The surface this binder covers is built mostly from loops, with a little strand beneath them, and it mixes exposed aromatic rings with long, positively charged side chains. It belongs to a DUF2141 domain-containing protein from Sphingomonas, and our sequence may represent just one domain of it. The binder is a nanobody of 115 residues. Everything we conclude about binding, from the structures to the outcomes, comes from computational prediction and has not been measured.

Here is the target: MRIGIAWAFAWAAIALAPAASAQIGEDSESCRNGRGPAIQVNVQGLKDRSGELWLELYPANDTDYLRSDTDLVAEGKVFRRTRSRLPAAGDVAICVRVPQPGTYAVLLRHNRIGRDKFSFWSDGAGIPANRALVRSKPSVEQARVVAGAGITTVSVQMQYLRGFGFSPRS

And here is the starting nanobody: QVQLQESGGGLVQAGGSLRLSCAASGSDDNNYSMTWYRQAPGKQREWVATMADNGGTGYASSVEGRFTLSRDNAKNTVYLQMNSLKPEDTAVYYCNLFEDFSSYWGQGTQVTVSS

In silico complex, binder last:
């Protein structure tokens, strides 16, 4: 009479949670909860996770795009900046509320060194058209987003300067 | 609003030296990129030298070893020391500041190098 010990193998199905996207910035709850009107920027091509990510909202015309925030606000024109420290890893999305459905212009900044003014040499920037940035003001056409009543989503490729036009330590 | 003023141009004999200054006003931040360009009569404006906001410097091959950038942060001023000047260096020299996607230009200063 042989007594067999049966090993029961239980197959546990491990439900993998989907990879979480970090929704960041002061307006993140609006995009997370679908409470528009707001613009969500899905961020691609971060060089590193240093500093902050800034999303700025401007009037959709060439005169007002990238004007001083102080001047725009003093004139009662559209301007909004949302910002956050970058998470150490994972996909990143940043949200900005808009006052109503309509056409706006945006700038995504990677403020790597904590200055108020953009450093073309140290920081990163991106615009919705994903055209190469040069040492001139982009046109509003390149920065334009048509926002609906809900959450309008665009993808933006971050861009960083690559040692153009001089030789360090000559 | 940023304003730029060049100074230090003049007439000098070949082999001589001049120091150009570019003073910025309207900002306290010493992290500007400042670039020198020059334009000779009948020629296109050409790049001469850049001081990046991170302190890096670069020079056109025609001036390397003869021209040197320096900065006085207290005066918010960038200098271009021009040594061993040649008649080919005769031009109007312009400074340019790039900040917040905006480009600012000075009015230029004349440098004339006689043989």
């Amino acid at each position: 009479m042989r007594i067999g010990i049966a090993w029961a193998f239980a197959w546990a199905a491990i439900a993998l949670a989907p990879a979480a996207s970090a929704q960041i910035g002061e307006d993140s709850e609006s995009c997370r909860n679908g409470r528009g009107p707001a613009i969500q920027v899905n961020v691609q091509g971060l060089k590193d996770r240093s500093g902050e990510l800034w999303l700025e909202l401007y009037p959709a015309n060439d005169t007002d795009y990238l004007r001083s925030d102080t001047d725009l606000v003093a004139e009662g024109k559209v301007f909004r900046r949302t910002r956050s420290r970058l998470p150490a890893a994972g996909d990143v999305a940043i949200c900005v509320r808009v006052p109503q459905p309509g056409t706006y212009a945006v700038l995504l900044r990677h403020n790597r060194i904590g200055r108020d003014k953009f450093s073309f040499w140290s920081d990163g920037a991106g615009i919705p058209a994903n055209r190469a940035l040069v040492r001139s003001k982009p046109s509003v056409e390149q920065a334009r987003v048509v926002a609906g009543a809900g959450i309008t989503t665009v993808s933006v490729q971050m861009q960083y300067l690559r040692g153009f036009g001089f030789s360090p330590r000559s | 609003q940023v304003q730029l003023q060049e100074s230090g141009g003049g007439l000098v004999q070949a082999g001589g030296s001049l120091r150009l200054s570019c003073a910025a006003s309207g900002s306290d931040d010493n992290n500007y990129s400042m670039t020198w360009y020059r334009q000779a009569p009948g020629k296109q404006r050409e790049w001469v030298a850049t001081m990046a906001d991170n302190g890096g410097t670069g020079y056109a091959s025609s001036v390397e070893g003869r021209f040197t950038l320096s900065r006085d942060n207290a005066k918010n001023t960038v200098y271009l020391q021009m040594n061993s000047l040649k008649p080919e260096d005769t031009a109007v020299y312009y400074c340019n500041l790039f900040e917040d996607f905006s480009s600012y230009w000075g009015q230029g200063t004349q440098v004339t190098v006689s043989s």

We number straight along each chain, without an antibody numbering scheme. In the starting model, Asn31 of the binder's CDR1 lies against target Arg115. Binder Ser33, together with Thr50, Ala52 and Asp53 of CDR2, gathers around target Trp121. In CDR3, Phe98 rests on target Phe120 and Arg135, Glu99 forms a salt bridge with target Lys117, Asp100 hydrogen-bonds to the backbone of target Phe118, and Phe101 settles among target Leu66, Leu107, Phe118 and Pro138. At each step a script makes one or more mutations in the best design so far, which we call the template, and we compare the result with that template.

We begin in CDR2. Following T50V, predicted binding to the target is reduced. Binder Thr50 packs on target Trp121, whereas the valine variant has no reliable docked position. Valine has nearly the shape of threonine, with a methyl in place of the hydroxyl, so the hydroxyl may matter, although the contacts do not show how. We keep the starting template.

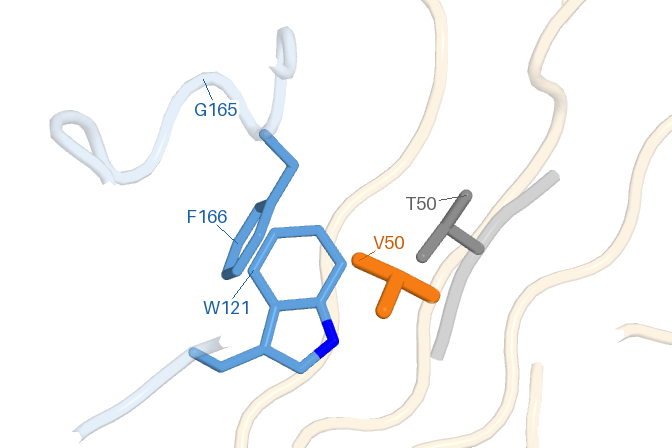
T50V is shown near target Trp121, Gly165 and Phe166, with the old side chain in gray, the new one in orange and the target's residues in blue. Only one of the repeated predictions is pictured each time, with dashes for its possible hydrogen bonds; only those that persist from model to model count as bonds in the text.

Next we move to CDR1. As long as S33V/T35K is included, the binder is expected to underperform the template. Binder Ser33 both touches and hydrogen-bonds to target Trp121, while Thr35 only grazes target Arg135. After the change, the complex cannot be placed with confidence. Valine cannot make that hydrogen bond, and lysine could bring a positive charge close to the arginine. Either might be responsible, and we keep neither.

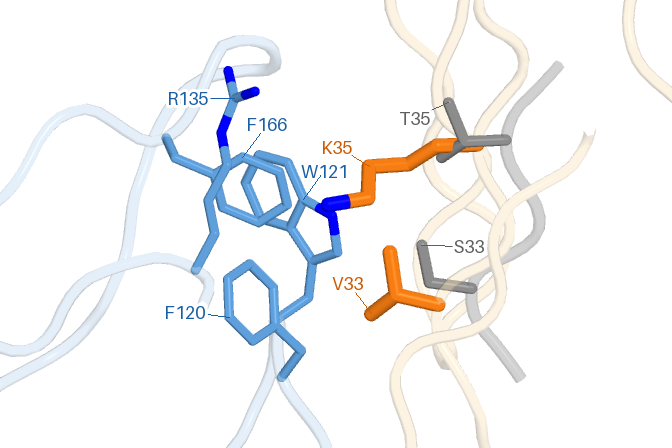
S33V/T35K is shown with target Phe120, Trp121, Arg135 and Phe166.

Now to CDR3, where S102H pushes predicted binding upward. Binder Ser102 has no consistent partner, but histidine reaches target Leu66 and packs against it. Elsewhere, binder Thr35 gains a hydrogen bond to target Arg135. The longer side chain plausibly helps by putting an idle position to work beside Phe101. This design becomes the template.

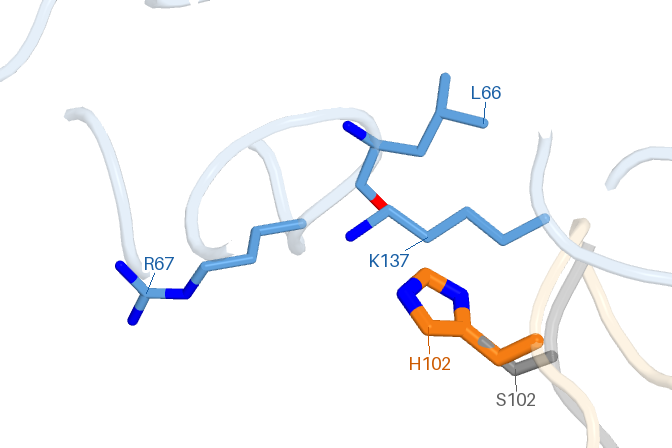
S102H is shown with target Leu66, Arg67 and Lys137.

At the same position, H102F leaves the nanobody a weaker binder in the prediction. Histidine lies against target Leu66, and with phenylalanine the model finds no convincing arrangement. A greasy ring might seem a natural partner for leucine, but histidine is smaller and can also form hydrogen bonds. We can infer that reach alone is not enough here. His102 stays.

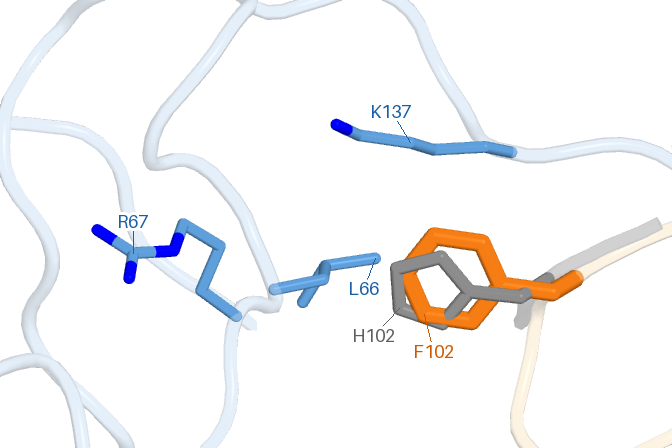
H102F is shown with target Leu66, Arg67 and Lys137.

When we assess N31L/G56S, the binder is predicted to outperform the template. Binder Asn31 touches and hydrogen-bonds to target Arg115. Leucine gives up that bond and spreads across target Ile113, Arg115, Lys117 and Ser119. Remember that arginine and lysine have hydrocarbon stems, which make good surfaces for a leucine. In CDR2, Gly56 hardly reaches target Phe164, while serine lies against both Phe164 and Trp121. Binder Asp53 also trades a salt bridge with target Arg115 for hydrogen bonds to the backbone of Phe120 and Trp121, and binder Ser103 meets target Ser136. This step cannot divide the credit, and both mutations enter the template.

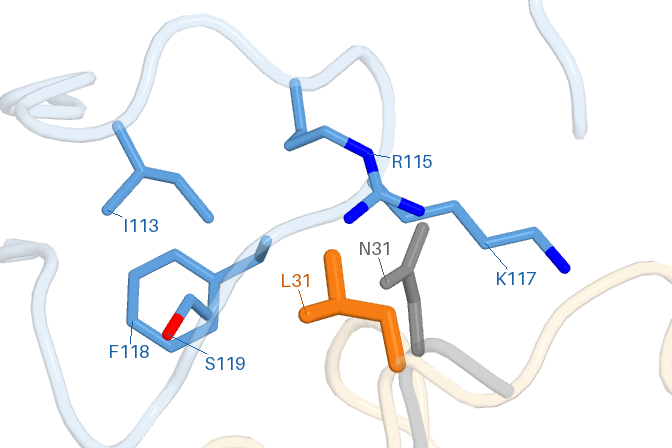
N31L, from the N31L/G56S pair, is shown with target Ile113, Arg115, Lys117, Phe118 and Ser119.

Following S33W/G58K, modelled binding is enhanced. In this template, binder Ser33 only brushes target Arg135. Tryptophan spans target Phe120, Trp121, Arg135, Leu161 and Phe164, and a broad indole is well suited to such aromatic and aliphatic neighbours. Binder Gly58 is scarcely in touch with target Phe164, and lysine now packs on that ring. Binder Asp53 gains packing on target Trp121, while Asp29 loses its salt bridge to target Lys117 and Ser103 leaves target Ser136. The added packing presumably outweighs those losses, though we cannot assign it all to one mutation. We carry both forward.

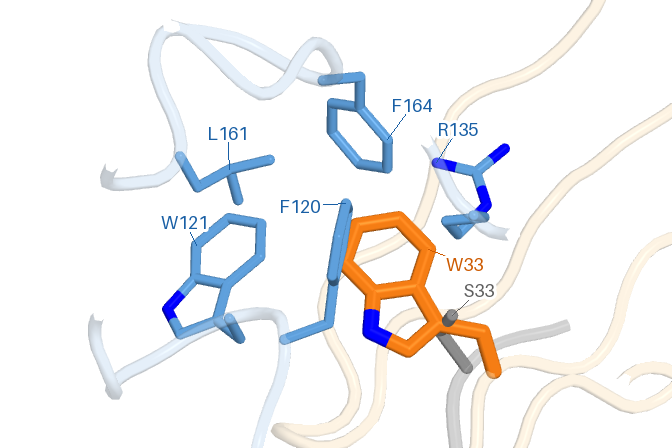
S33W, from the S33W/G58K pair, is shown with target Phe120, Trp121, Arg135, Leu161 and Phe164.

With F98L included, the binder is expected to outbind the template. Binder Phe98 touches target Phe120, Arg135 and Ser136, and leucine keeps Phe120 and Arg135 but lets go of the serine. Now notice the neighbour: binder Phe101 gains packing on target Phe120, Lys137 and Pro138, while farther away Asp53 loses its packing on target Trp121. A smaller side chain that is still hydrophobic may let CDR3 seat itself more closely. Leu98 joins the template.

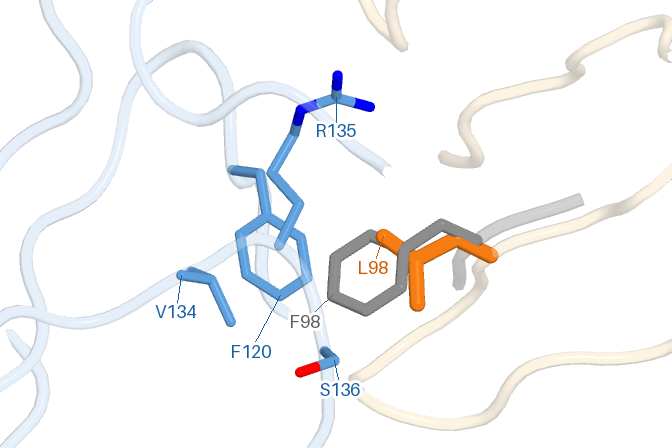
F98L is shown with target Phe120, Val134, Arg135 and Ser136.

Back in CDR2, A52N pushes predicted binding sharply downward. The methyl of binder Ala52 touches both target Trp121 and Phe164. Asparagine retains only Trp121, and binder Ser56 loses its own contact with that tryptophan. The likely reading is that the space by these rings is too tight and too nonpolar for an amide. We keep alanine.

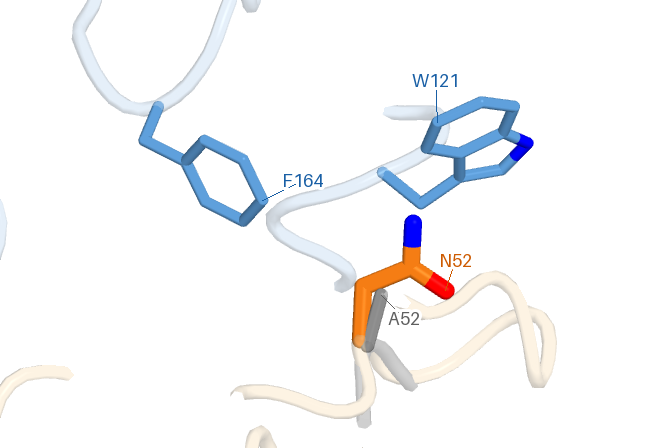
A52N is shown with target Trp121 and Phe164.

A little farther along the loop, N54W leaves us with a much weaker binder, according to the model. Binder Asn54 packs on target Trp121, and the tryptophan variant yields no trustworthy complex. Perhaps the bulky ring crowds the turn, or the turn depends on the backbone shapes that asparagine readily adopts. We have no contacts to decide between these ideas, and the template is unchanged.

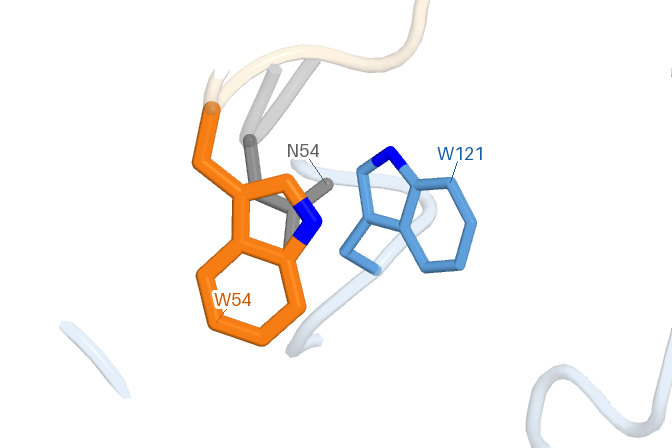
N54W is shown with target Trp121.

We then assess S56A/L98S, and the binder underperforms the template in the prediction. Binder Ser56 touches target Trp121 and Phe164, but alanine keeps only Trp121. At position 98, serine stays on target Arg135 and adds a hydrogen bond to its backbone, yet loses leucine's contact with Phe120. Binder Phe101 gains a backbone-to-backbone hydrogen bond with target Lys137 while losing its packing on Lys137 and Pro138, and Leu31 slips off target Ser119. The new hydrogen bonds apparently do not repay the lost packing. With the blame unresolved, both mutations are dropped.

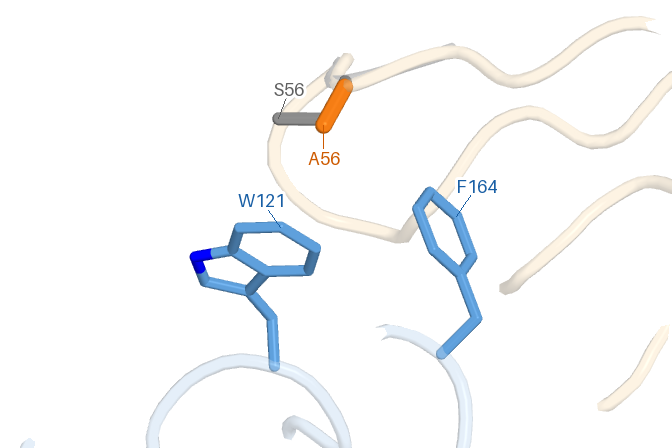
S56A, from the S56A/L98S pair, is shown with target Trp121 and Phe164.

Following W33F, computed binding is reduced. Phenylalanine preserves the tryptophan's contacts with target Phe120, Trp121 and Arg135, but no longer reaches Leu161 or Phe164. Because this mutation comes alone, it tells us something about position 33 itself: being aromatic seems insufficient, and the full span of the indole appears to count. Trp33 remains.

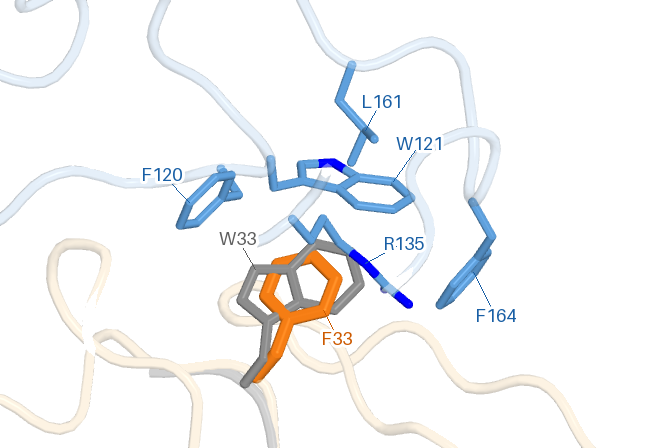
W33F is shown with target Phe120, Trp121, Arg135, Leu161 and Phe164.

As long as A52V/D100V is included, the binder is expected to fall far below the template. Binder Ala52 sits against target Trp121 and Phe164, and Asp100 packs on target Lys117 while hydrogen-bonding to the backbone of Phe118. The variant has no dependable binding geometry. Crowding at position 52 would agree with what we saw for asparagine, but a valine side chain at 100 also lacks aspartate's charge and hydrogen-bonding ability. We cannot separate the effects, and neither mutation is retained.

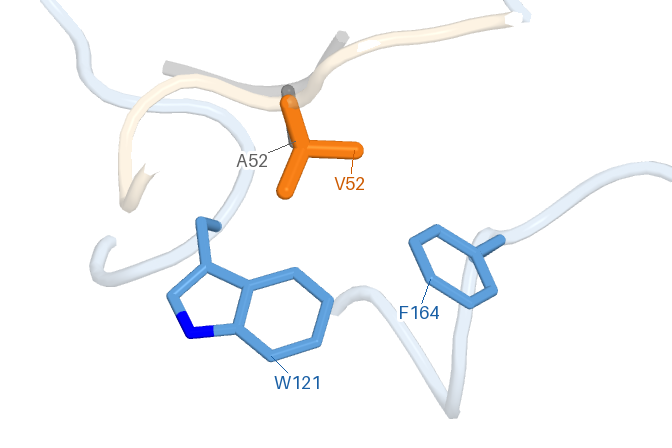
A52V, from the A52V/D100V pair, is shown with target Trp121 and Phe164.

Basically, the reversion L31N pushes predicted binding downward. Binder Leu31 covers target Ile113, Arg115, Lys117 and Ser119. Asparagine packs only on Arg115, though it hydrogen-bonds to that residue and to the backbone of Lys117 and Phe118. This isolates one half of the earlier N31L/G56S pair, and it suggests that broad nonpolar contact is worth more here than hydrogen bonds, which must compete with water. Leucine stays.

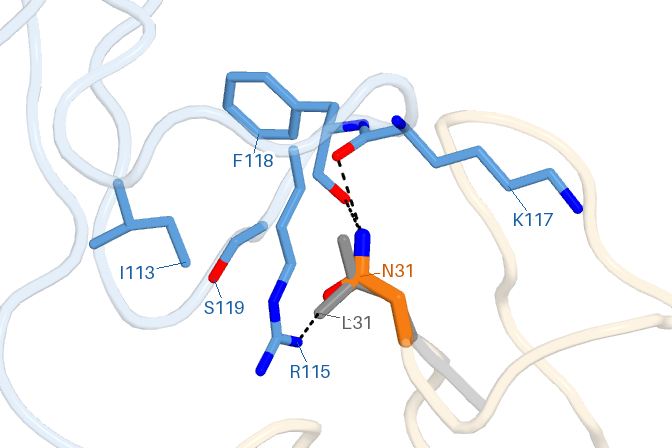
L31N is shown with target Ile113, Arg115, Lys117, Phe118 and Ser119.

D28Y/L98G leaves the nanobody a far weaker binder by prediction. Binder Asp28 makes only glancing contact with target Lys117, whereas Leu98 packs on target Phe120 and Arg135. With both replaced, the model cannot settle on a credible complex. Glycine removes the hydrophobic side chain and may loosen CDR3, which would fit the serine result, but tyrosine also removes a negative charge near the lysine. Either could contribute, and the template stands.

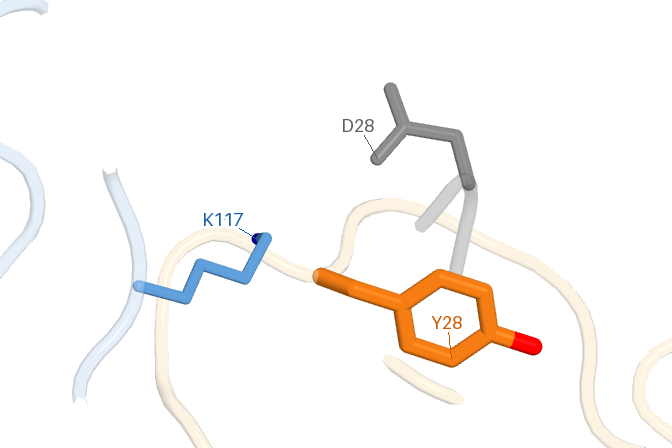
D28Y is shown near target Lys117, with the D28Y/L98G variant laid onto the earlier design's pose.

On assessing S56F/K58T, we find that the binder is predicted to underperform the template. Phenylalanine at 56 touches target Trp121 and Phe164 just as serine does, and threonine at 58 touches Phe164 just as lysine does. The only loss we see is binder Thr50's packing on Phe164, so the contacts explain little of this result. We keep Ser56 and Lys58.

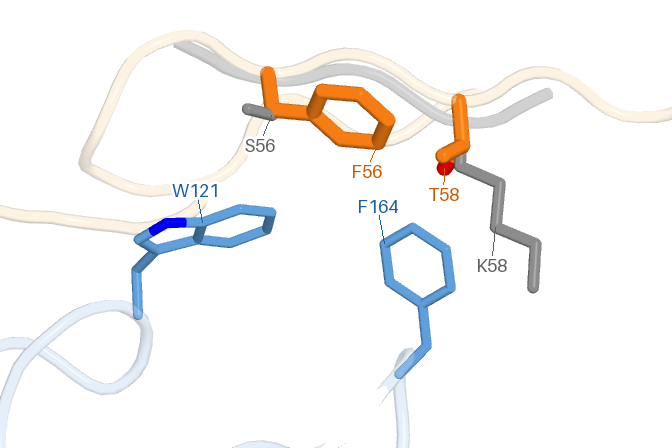
S56F/K58T is shown with target Trp121 and Phe164.

Following D29I, in CDR1, predicted binding is greatly reduced. Binder Asp29 lies against target Lys117, but isoleucine finds no stable partner. Binder Leu31 loses its packing on target Ile113, Lys117 and Ser119 and gains a backbone hydrogen bond to Arg115. Binder Tyr32 now touches Lys117, and Asp53 touches target Trp121. This looks like a rearrangement of CDR1, so the aspartate may help hold the loop against this basic patch. The mutation is discarded.

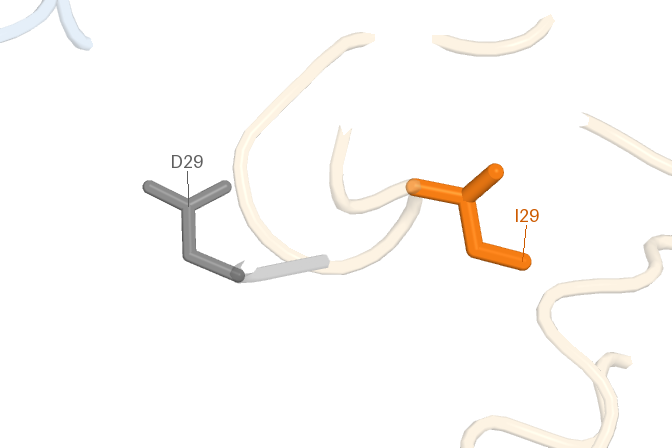
D29I is shown with the old binder laid onto the new pose, and no target residue is close enough to be drawn.

The best design overall is therefore the template we reached with F98L, which carries N31L/S33W/G56S/G58K/F98L/S102H. It is predicted to bind far better than the starting nanobody, and its interface is modelled with confidence.

Here is its sequence: QVQLQESGGGLVQAGGSLRLSCAASGSDDNLYWMTWYRQAPGKQREWVATMADNGSTKYASSVEGRFTLSRDNAKNTVYLQMNSLKPEDTAVYYCNLLEDFHSYWGQGTQVTVSS

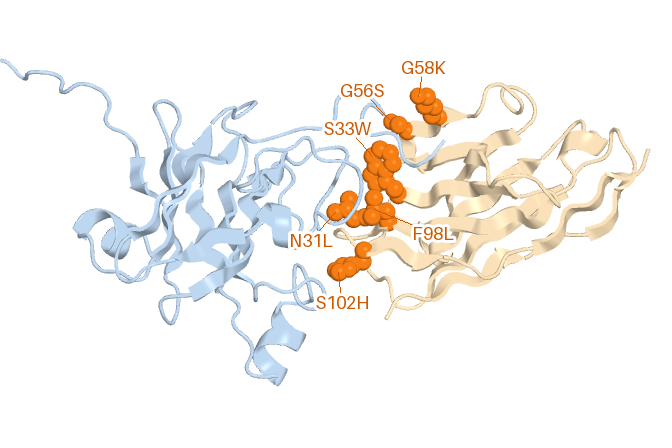
The whole final complex is shown with the target in pale blue, the binder in pale orange and the side chains that differ from the start as orange spheres.

So what does this target want from a binder? The predictions favor close packing around target Phe120, Trp121 and Phe164, with a tryptophan at binder position 33 that also reaches target Arg135 and Leu161. In CDR2 they favor a tiny side chain at 52 and keeping Thr50 and Asn54, while Asp53 hydrogen-bonds to target Ser119 and the adjoining backbone. Ser56 and Lys58 also lie on these rings, though they were only tested in pairs.

Along the basic stretch at target Arg115 and Lys117, the predictions favor leucine at binder position 31, with acidic residues nearby: Asp29, and the Glu99 and Asp100 present from the start. In CDR3 they favor a medium-sized hydrophobic side chain at 98, leaving Phe101 nestled between target Leu66, Leu107, Phe118, Phe120, Lys137 and Pro138. At 102 they favor histidine, which in the final model hydrogen-bonds to the backbone of target Leu66.

What they suggest avoiding is extra bulk at binder positions 52 and 54, a smaller ring at 33, and trading the packing at 31, and probably at 98, for hydrogen bonds. They also warn against adding hydrophobicity indiscriminately, since isoleucine at 29, valine at 50 and phenylalanine at 102 each lower predicted binding.